# Refining a minibinder against a bacterial transposase

The target was a transposase from Gammaproteobacteria, or possibly one domain of it: MKMFLDTSVIYLHKAPVDFRKGINGLSFIVEQNMNLNPFSEALFVFCNRTRDKLKVLYWQRNGFCLWQKRLEKDKFAWPRKMPGKTLSLTEEQWHWLLDGLDIEKIKPHQALNYQSLN

The starting design was a 69-residue minibinder: GRRDYFEIEAQVRDRDGELQTFSVSFYAEPGDYELVFYLSDDFRATVTLEHNPERGRSNIVSFIVEPLR

The predicted pose of the binder on its target:
């Protein structure tokens, strides 16, 4: 899968964020709370308090891009037990998170979804 | 299938160094898409969505803003 330049690193901000914040507010969170460079071209991932929305922020050459996905009648299984304020996700963990799977309950080598029983 | 809501935003500098901001919202039925949005005479956004048939959802896998010449 292509993830914006094929070599993107994916960082997840664990604490919920007020999604009234736009590009400037989220880039401040990357810099101030995550202690990371918002211009590094990594993907920075955020979730709102109700966990029905996810935002992705990244720098692309001459500007910032931000996209949001909102789930209808569903919630993201946002990680909370893994240590640290910021998580580094593998591409597989990122895909699972986007699909609504709980990456804290899935082993990386098992493509089988434990939720397949439901 | 399940439909999800997407919003894309971009904040880019044009050739004159002026900051331009764009926002587009859309729904996507499950499927594979390559969507092109002409944001202005100067910028185009290409958004690629890939379908996950096991989950009945599509996700953004690429969002790129490029200058038009």
């Amino acid at each position: 899968m292509k993830m914006f330049l094929d070599t993107s690193v994916i960082y997840l901000h664990k604490a919920p964020v007020d999604f009234r914040k736009g590009i400037n507010g989220l880039s401040f969170i990357v810099e101030q709370n995550m202690n990371l460079n918002p211009f590094s071209e990594a993907l920075f991932v955020f979730c709102n308090r109700t966990r029905d929305k996810l935002k992705v922020l990244y720098w692309q050459r001459n500007g910032f891009c931000l996209w949001q996905k909102r789930l209808e009648k569903d919630k993201f299984a946002w990680p909370r037990k893994m240590p640290g304020k910021t998580l580094s996700l593998t591409e597989e963990q990122w895909h699972w998170l986007l699909d609504g799977l709980d990456i804290e309950k899935i082993k990386p080598h098992q493509a089988l979804n434990y939720q397949s029983l439901n | 299938g399940r439909r999800d809501y997407f919003e894309i935003e971009a904040q880019v500098r044009d050739r004159d160094g002026e900051l331009q901001t764009f926002s587009v919202s859309f729904y996507a039925e499950p499927g594979d898409y390559e969507l092109v949005f002409y944001l202005s005479d100067d910028f185009r956004a290409t958004v690629t969505l890939e379908h996950n048939p096991e989950r009945g959802r599509s996700n953004i896998v690429s969002f790129i803003v490029e200058p038009l010449r």

The binder's first strand paired, backbone to backbone, with target residues N62 to R70. Its fifth strand lay against target C65 and W67, while that strand and the preceding loop also reached target L98 and D99. Salt bridges joined binder R2 and R57 to target D74, and binder D4 to target K69.

All structures and binding effects here were model predictions, and experiments might show something different. Each design was made from the reference, the best design up to that point, and compared with it. Mutated positions always belong to the binder.

## Design 1

V to W at position 61 came out far behind the starting design in the prediction. The valine, on the fifth strand, had only grazed target K2, M3 and F4. With tryptophan, the binder could not be placed reliably, perhaps because the large ring lacked room in these surroundings.

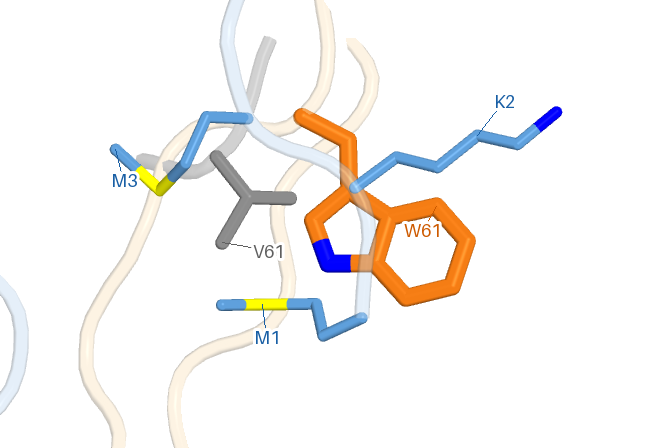
V to W at position 61, with the old side chain gray, the new one orange, and target M1, K2 and M3 blue. Throughout, dashed lines are the polar contacts of just the one model drawn; the text follows the consensus of the predictions, so the two can differ.

## Design 2

P to E at position 53 and F to I at position 63 together came out ahead in the prediction, forming the new reference. Loop position 53 made no lasting target contact in either form. Binder I63 kept the phenylalanine's packing on target C65 and W67 but lost a backbone hydrogen bond to target Y58. Elsewhere, binder D4 gained contacts with target L71 and E72. The smaller hydrophobic side chain may have fitted better, though this pair did not separate the two mutations.

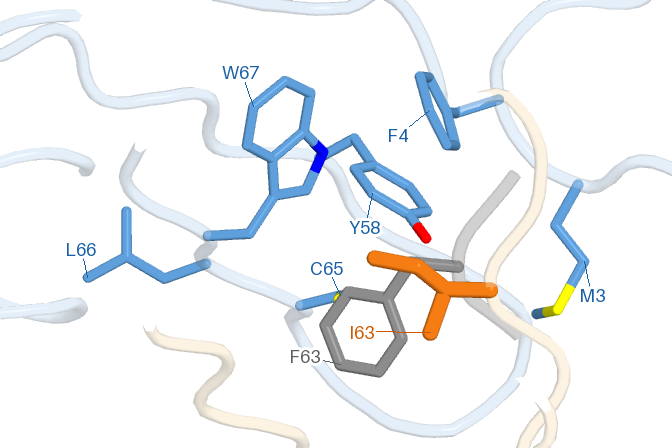
F to I at position 63, beside target Y58, C65 and W67.

## Design 3

With E to Y at position 50, the design was expected to be a much weaker binder. The glutamate, on the fourth strand, had no stable contact, and the tyrosine only brushed target F4. The binder shifted, separating its I8 from target W67 and its D4 from target L71 and E72. Contacts gained at binder positions 58 to 60 apparently did not compensate.

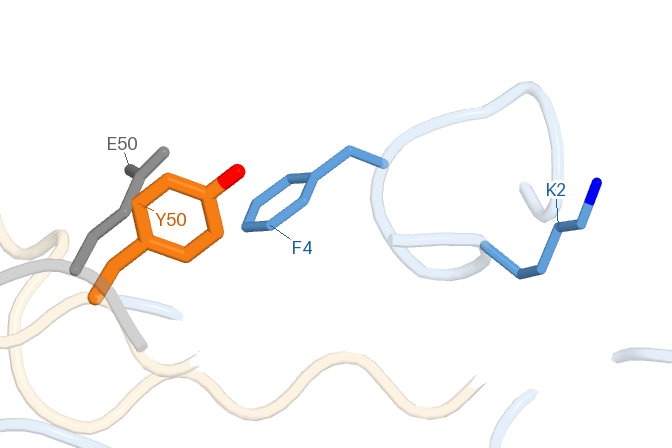
E to Y at position 50, with target K2 and F4.

## Design 4

R to Y at position 55 and N to K at position 59 came out level in the prediction, so the reference stayed. The loop tyrosine lay against target D99 and L101, as the arginine had. Binder K59 exchanged hydrogen bonds to target K69 and D99 for one to target H95 and a salt bridge with D99. One polar arrangement seemed to substitute for another.

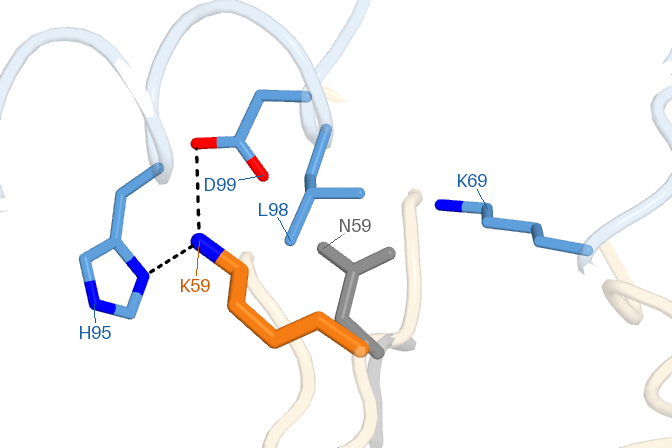
N to K at position 59, among target K69, H95, L98 and D99.

## Design 5

F to L at position 6 and E to D at position 7 came out far behind in the prediction. Both first-strand positions kept their roles, with binder L6 against target K69 and binder D7 paired with the backbone of target Q68. Farther along, binder Q11 lost its side-chain contacts with target F64. Aspartate favors strands less than glutamate does and may have loosened the pairing, but the smaller leucine could also have contributed.

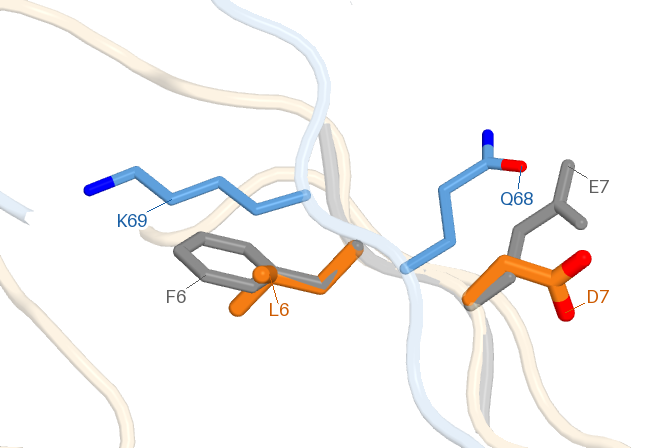
F to L at position 6 and E to D at position 7, with target Q68 and K69.

## Design 6

This design combined Y to E at position 5, I to W at position 8, A to Y at position 10 and L to H at position 19, and was expected to be a much weaker binder. Binder E5 added a salt bridge with target R70, and binder W8 reached target C65 as well as W67. Binder Y10 hydrogen-bonded to target Q60, N62 and G63, while position 19 lost a marginal contact. Despite the additions, binder Q11 lost its packing on target G63 and F64, possibly displaced by the bulky rings nearby.

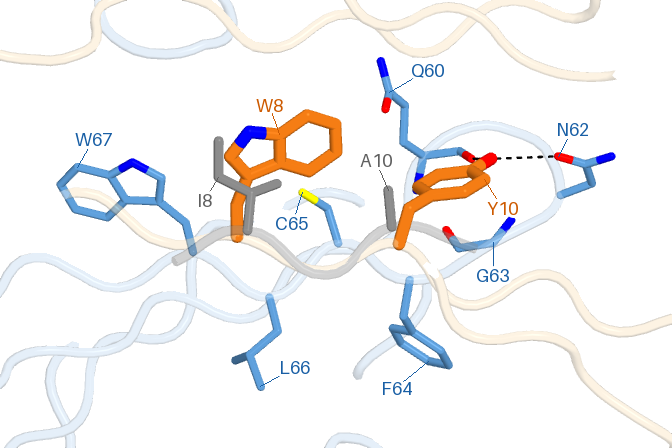
I to W at position 8 and A to Y at position 10, along target Q60 and N62 to W67.

## Design 7

I to L at position 60 with I to F at position 63 came out behind in the prediction. The leucine stayed on target W67 and also reached M3. The phenylalanine kept target C65 but lost W67, so poorer coverage of that tryptophan was a plausible cost.

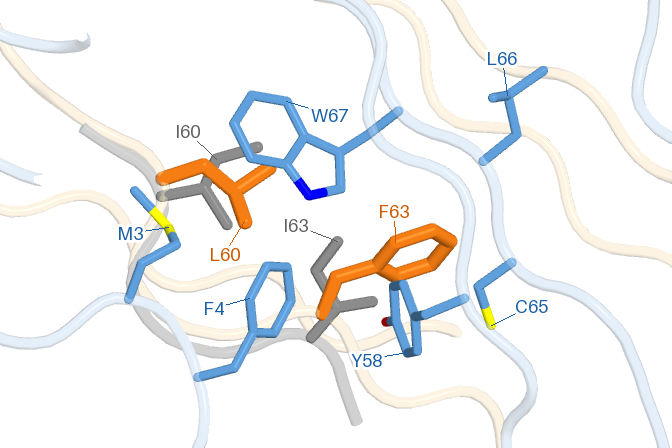
I to L at position 60 and I to F at position 63, near target M3, C65 and W67.

## Design 8

I to P at position 60 left predicted binding about the same and was not kept. Proline packed on target W67 as isoleucine had, suggesting that a compact nonpolar ring could do the same job. On the first strand, binder I8 and Q11 lost some contacts, while binder R13 gained backbone pairing with target N62.

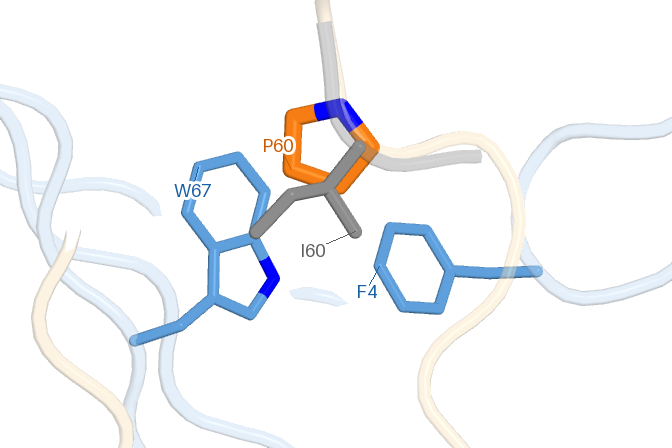
I to P at position 60, with target F4 and W67.

## Design 9

V to W at position 61, now alongside binder E53 and I63, came out ahead in the prediction and became the reference. Here the valine had rested on target L5. The tryptophan instead met target F4 and H95, whose rings offered suitable partners for a broad aromatic surface. The same mutation had fared badly in design 1, so the smaller residue at position 63 may have made room for it.

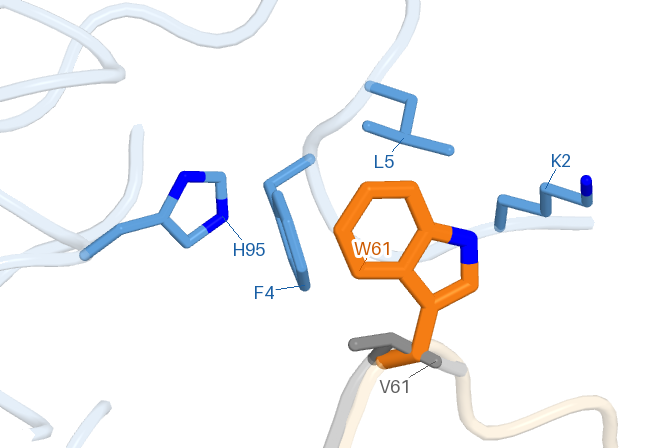
V to W at position 61, among target K2, F4, L5 and H95.

## Design 10

I to F at position 63, on its own, was expected to give a much weaker binder. The phenylalanine made backbone hydrogen bonds to target Y58 and Q60 and touched C65, but gave up the isoleucine's contact with W67. Binder F6 also left target W67. This isolated a preference for isoleucine, at least with tryptophan at position 61.

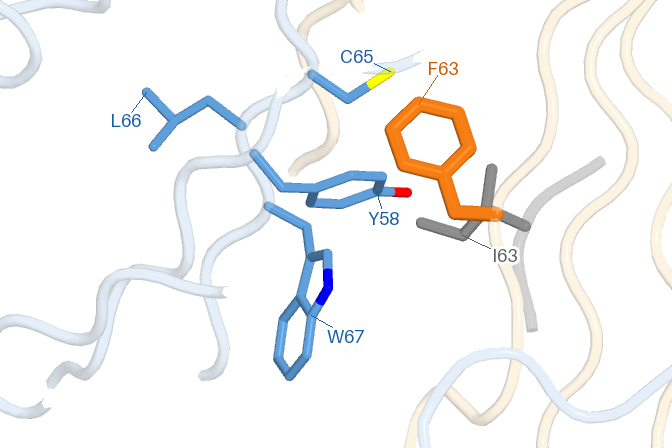
I to F at position 63, beside target Y58, C65 and W67.

## Design 11

D to W at position 4 and E to L at position 9 came out far behind in the prediction. The aspartate had formed a salt bridge with target K69, and the glutamate had touched target I23 and paired with L66. No dependable complex emerged for the mutant. Losing the charge pair may have mattered, but there were no new contacts to interpret.

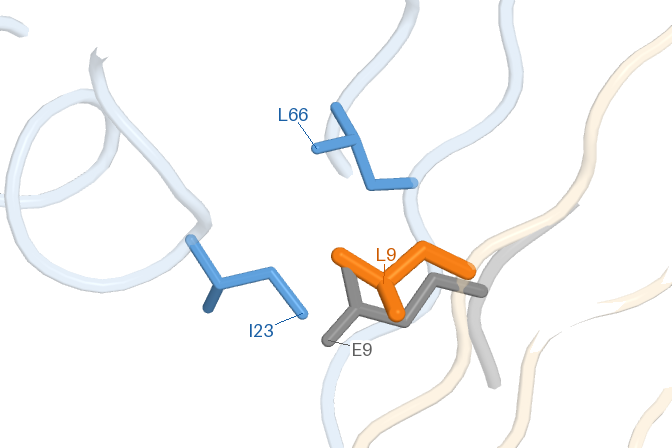
E to L at position 9, with target I23 and L66.

## Design 12

D to E at position 4, Q to E at position 11, S to A at position 58 and S to G at position 62 were together expected to make a weaker binder. Binder E4 lost the salt bridge with target K69 despite keeping its charge. Binder E11 kept its backbone pairing but lost the glutamine's other contacts with target G63 and F64. Unlike an amide, a carboxylate cannot donate a hydrogen bond to a backbone carbonyl. Binder A58 preserved the backbone bond to target K69, while the glycine gave up packing on target K2.

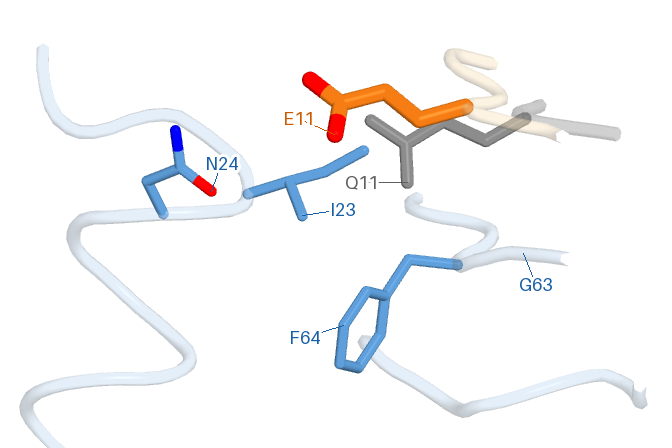
Q to E at position 11, near target I23, G63 and F64.

## Design 13

E to G at position 7, Q to V at position 11, R to H at position 57 and N to F at position 59 came out far behind in the prediction. The old residues had, respectively, paired with target Q68, held F64, formed a salt bridge with D74, and hydrogen-bonded to K69 and D99. The new binder's placement was uncertain. Making the strand more flexible while removing several polar links was probably too disruptive.

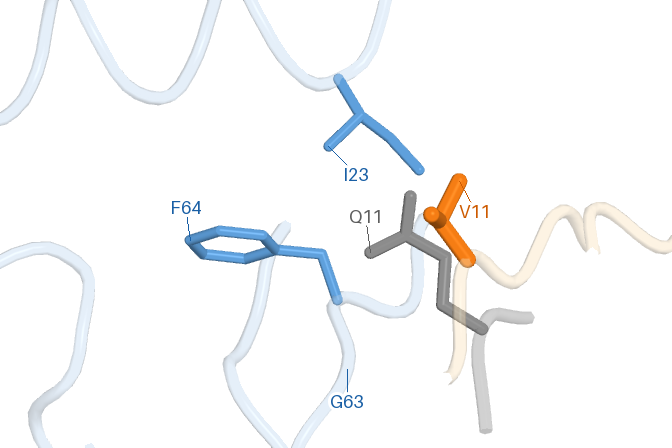
Q to V at position 11, with target I23, G63 and F64.

## Design 14

With F to W at position 6, R to Y at position 13, Y to S at position 27 and I to Q at position 63, a much weaker binder was expected. Binder W6 kept the old packing and Y13 paired with target N62, but binder S27 lost the tyrosine's hydrogen bond to target R70. The glutamine set a polar amide against target W67, which also lost contact with binder I8. Reduced hydrophobic cover was one possible cause.

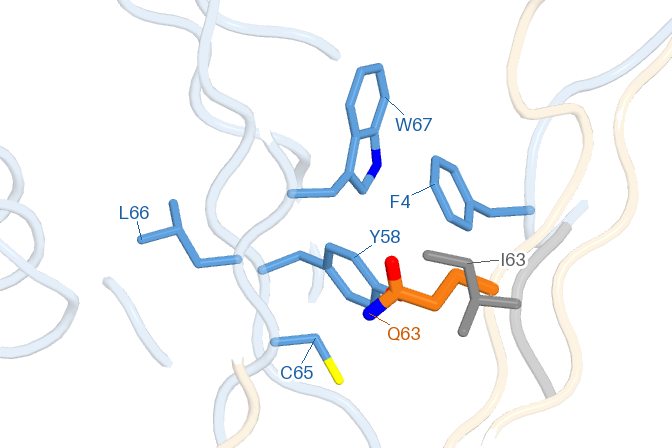
I to Q at position 63, beside target Y58, C65 and W67.

## Design 15

D to R at position 16, Y to P at position 38, W to V at position 61 and I to T at position 64 came out roughly even in the prediction and were not carried forward. Positions 16 and 38 stayed out of the interface. Binder V61 touched target K2 in place of F4 and H95, and position 64 lost target M1. The contacts did not explain why removing the tryptophan was tolerated in this combination.

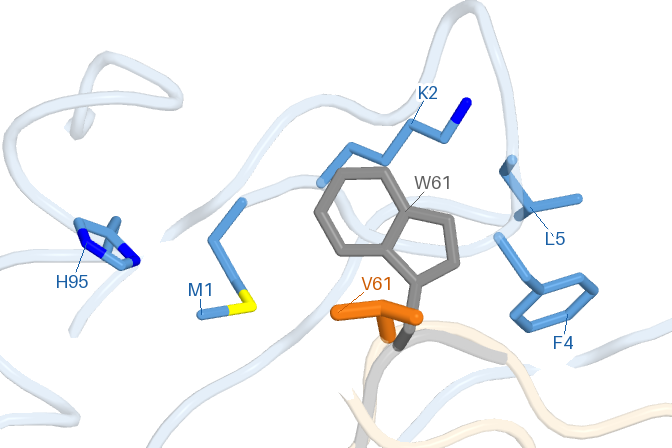
W to V at position 61, among target K2, F4 and H95.

## Design 16

E to Y at position 50, this time with binder W61 present, was expected to bind about as well as the reference, which remained in place. The tyrosine reached target H95, whereas the glutamate had no regular partner. The large penalty of design 3 was absent, indicating that the effect depended on the residue at position 61.

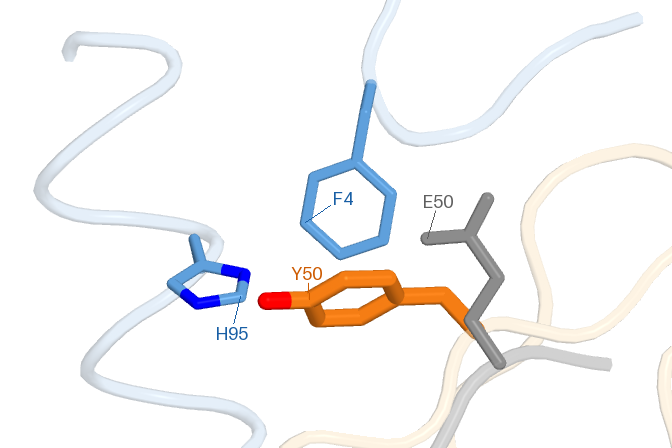
E to Y at position 50, with target F4 and H95.

## Design 17

I to V at position 8 and N to Y at position 52 came out far behind in the prediction. The valine still touched target W67, though with less nonpolar surface to offer. The loop tyrosine packed on target H95 and D99, but its hydrogen bond went to H95, whereas the asparagine's had gone to D99. Either change could have been responsible.

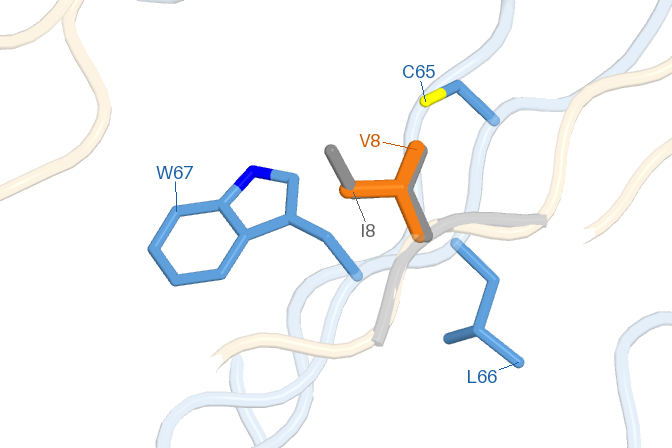
I to V at position 8, near target C65, L66 and W67.

## Design 18

N to T at position 59 was expected to yield a much weaker binder. Threonine stayed against target L98 but lost the hydrogen bonds to K69 and D99, and binder R2 lost its salt bridge with target D74. The lysine tolerated in design 4 had kept a link to target D99, suggesting that this position needed a polar group long enough to reach it.

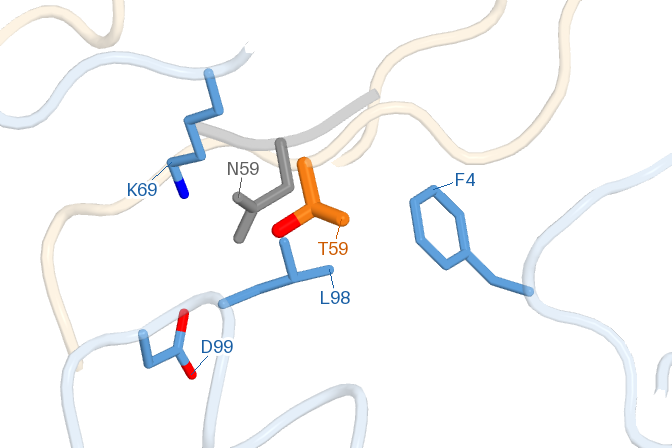
N to T at position 59, among target K69, L98 and D99.

## Design 19

A to K at position 10, E to Y at position 29, E to Y at position 50 and S to A at position 58 came out ahead in the prediction and were kept. The long lysine packed on target C65, which alanine had only skimmed. Binder Y50 both packed on target H95 and hydrogen-bonded to it. Binder Y29 stayed clear of the target, and binder A58 retained the backbone bond to target K69. Elsewhere, binder R3 gained a salt bridge with target E72. Since the mutation at position 50 alone had been neutral in this reference, the gain probably involved the others.

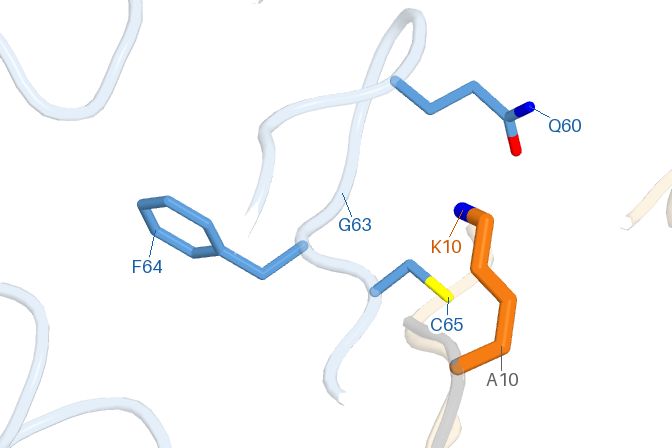
A to K at position 10, with target Q60, G63, F64 and C65.

## The final design

Design 19 was the best overall and came out far ahead of the start in the prediction. It carried E53 and I63 from design 2, W61 from design 9, and its own K10, Y29, Y50 and A58.

Its sequence was: GRRDYFEIEKQVRDRDGELQTFSVSFYAYPGDYELVFYLSDDFRATVTLYHNEERGRANIWSIIVEPLR

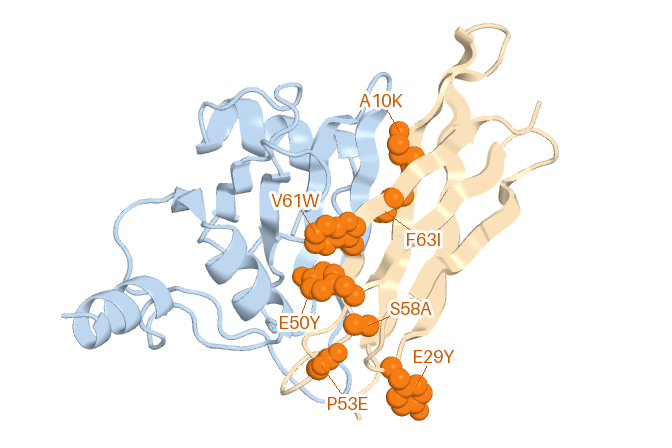
The final complex, with the target pale blue, the binder pale orange, and side chains that differ from the start as orange spheres.

## What this target wants from a binder

The predictions favored a first strand that paired with target F64 to R70 and was secured at both ends. At one end, binder D4 formed a salt bridge with target K69. At the other, binder Q11 offered an amide to the backbone of target F64.

They also favored medium-sized hydrophobic side chains around target W67, with isoleucine at binder positions 8, 60 and 63, although proline was tolerated at 60. Position 59 did best with a polar side chain that reached target D99, and binder R2 and R57 complemented acidic target D74. Aromatic residues depended on context: tryptophan at 61 helped only after positions 53 and 63 had changed, and tyrosine at 50 was accepted only alongside that tryptophan.

The predictions disfavored threonine at 59, and phenylalanine at 63 together with tryptophan at 61. Combinations that put bulky rings or poor strand formers into the first strand also fell behind, even when they added contacts.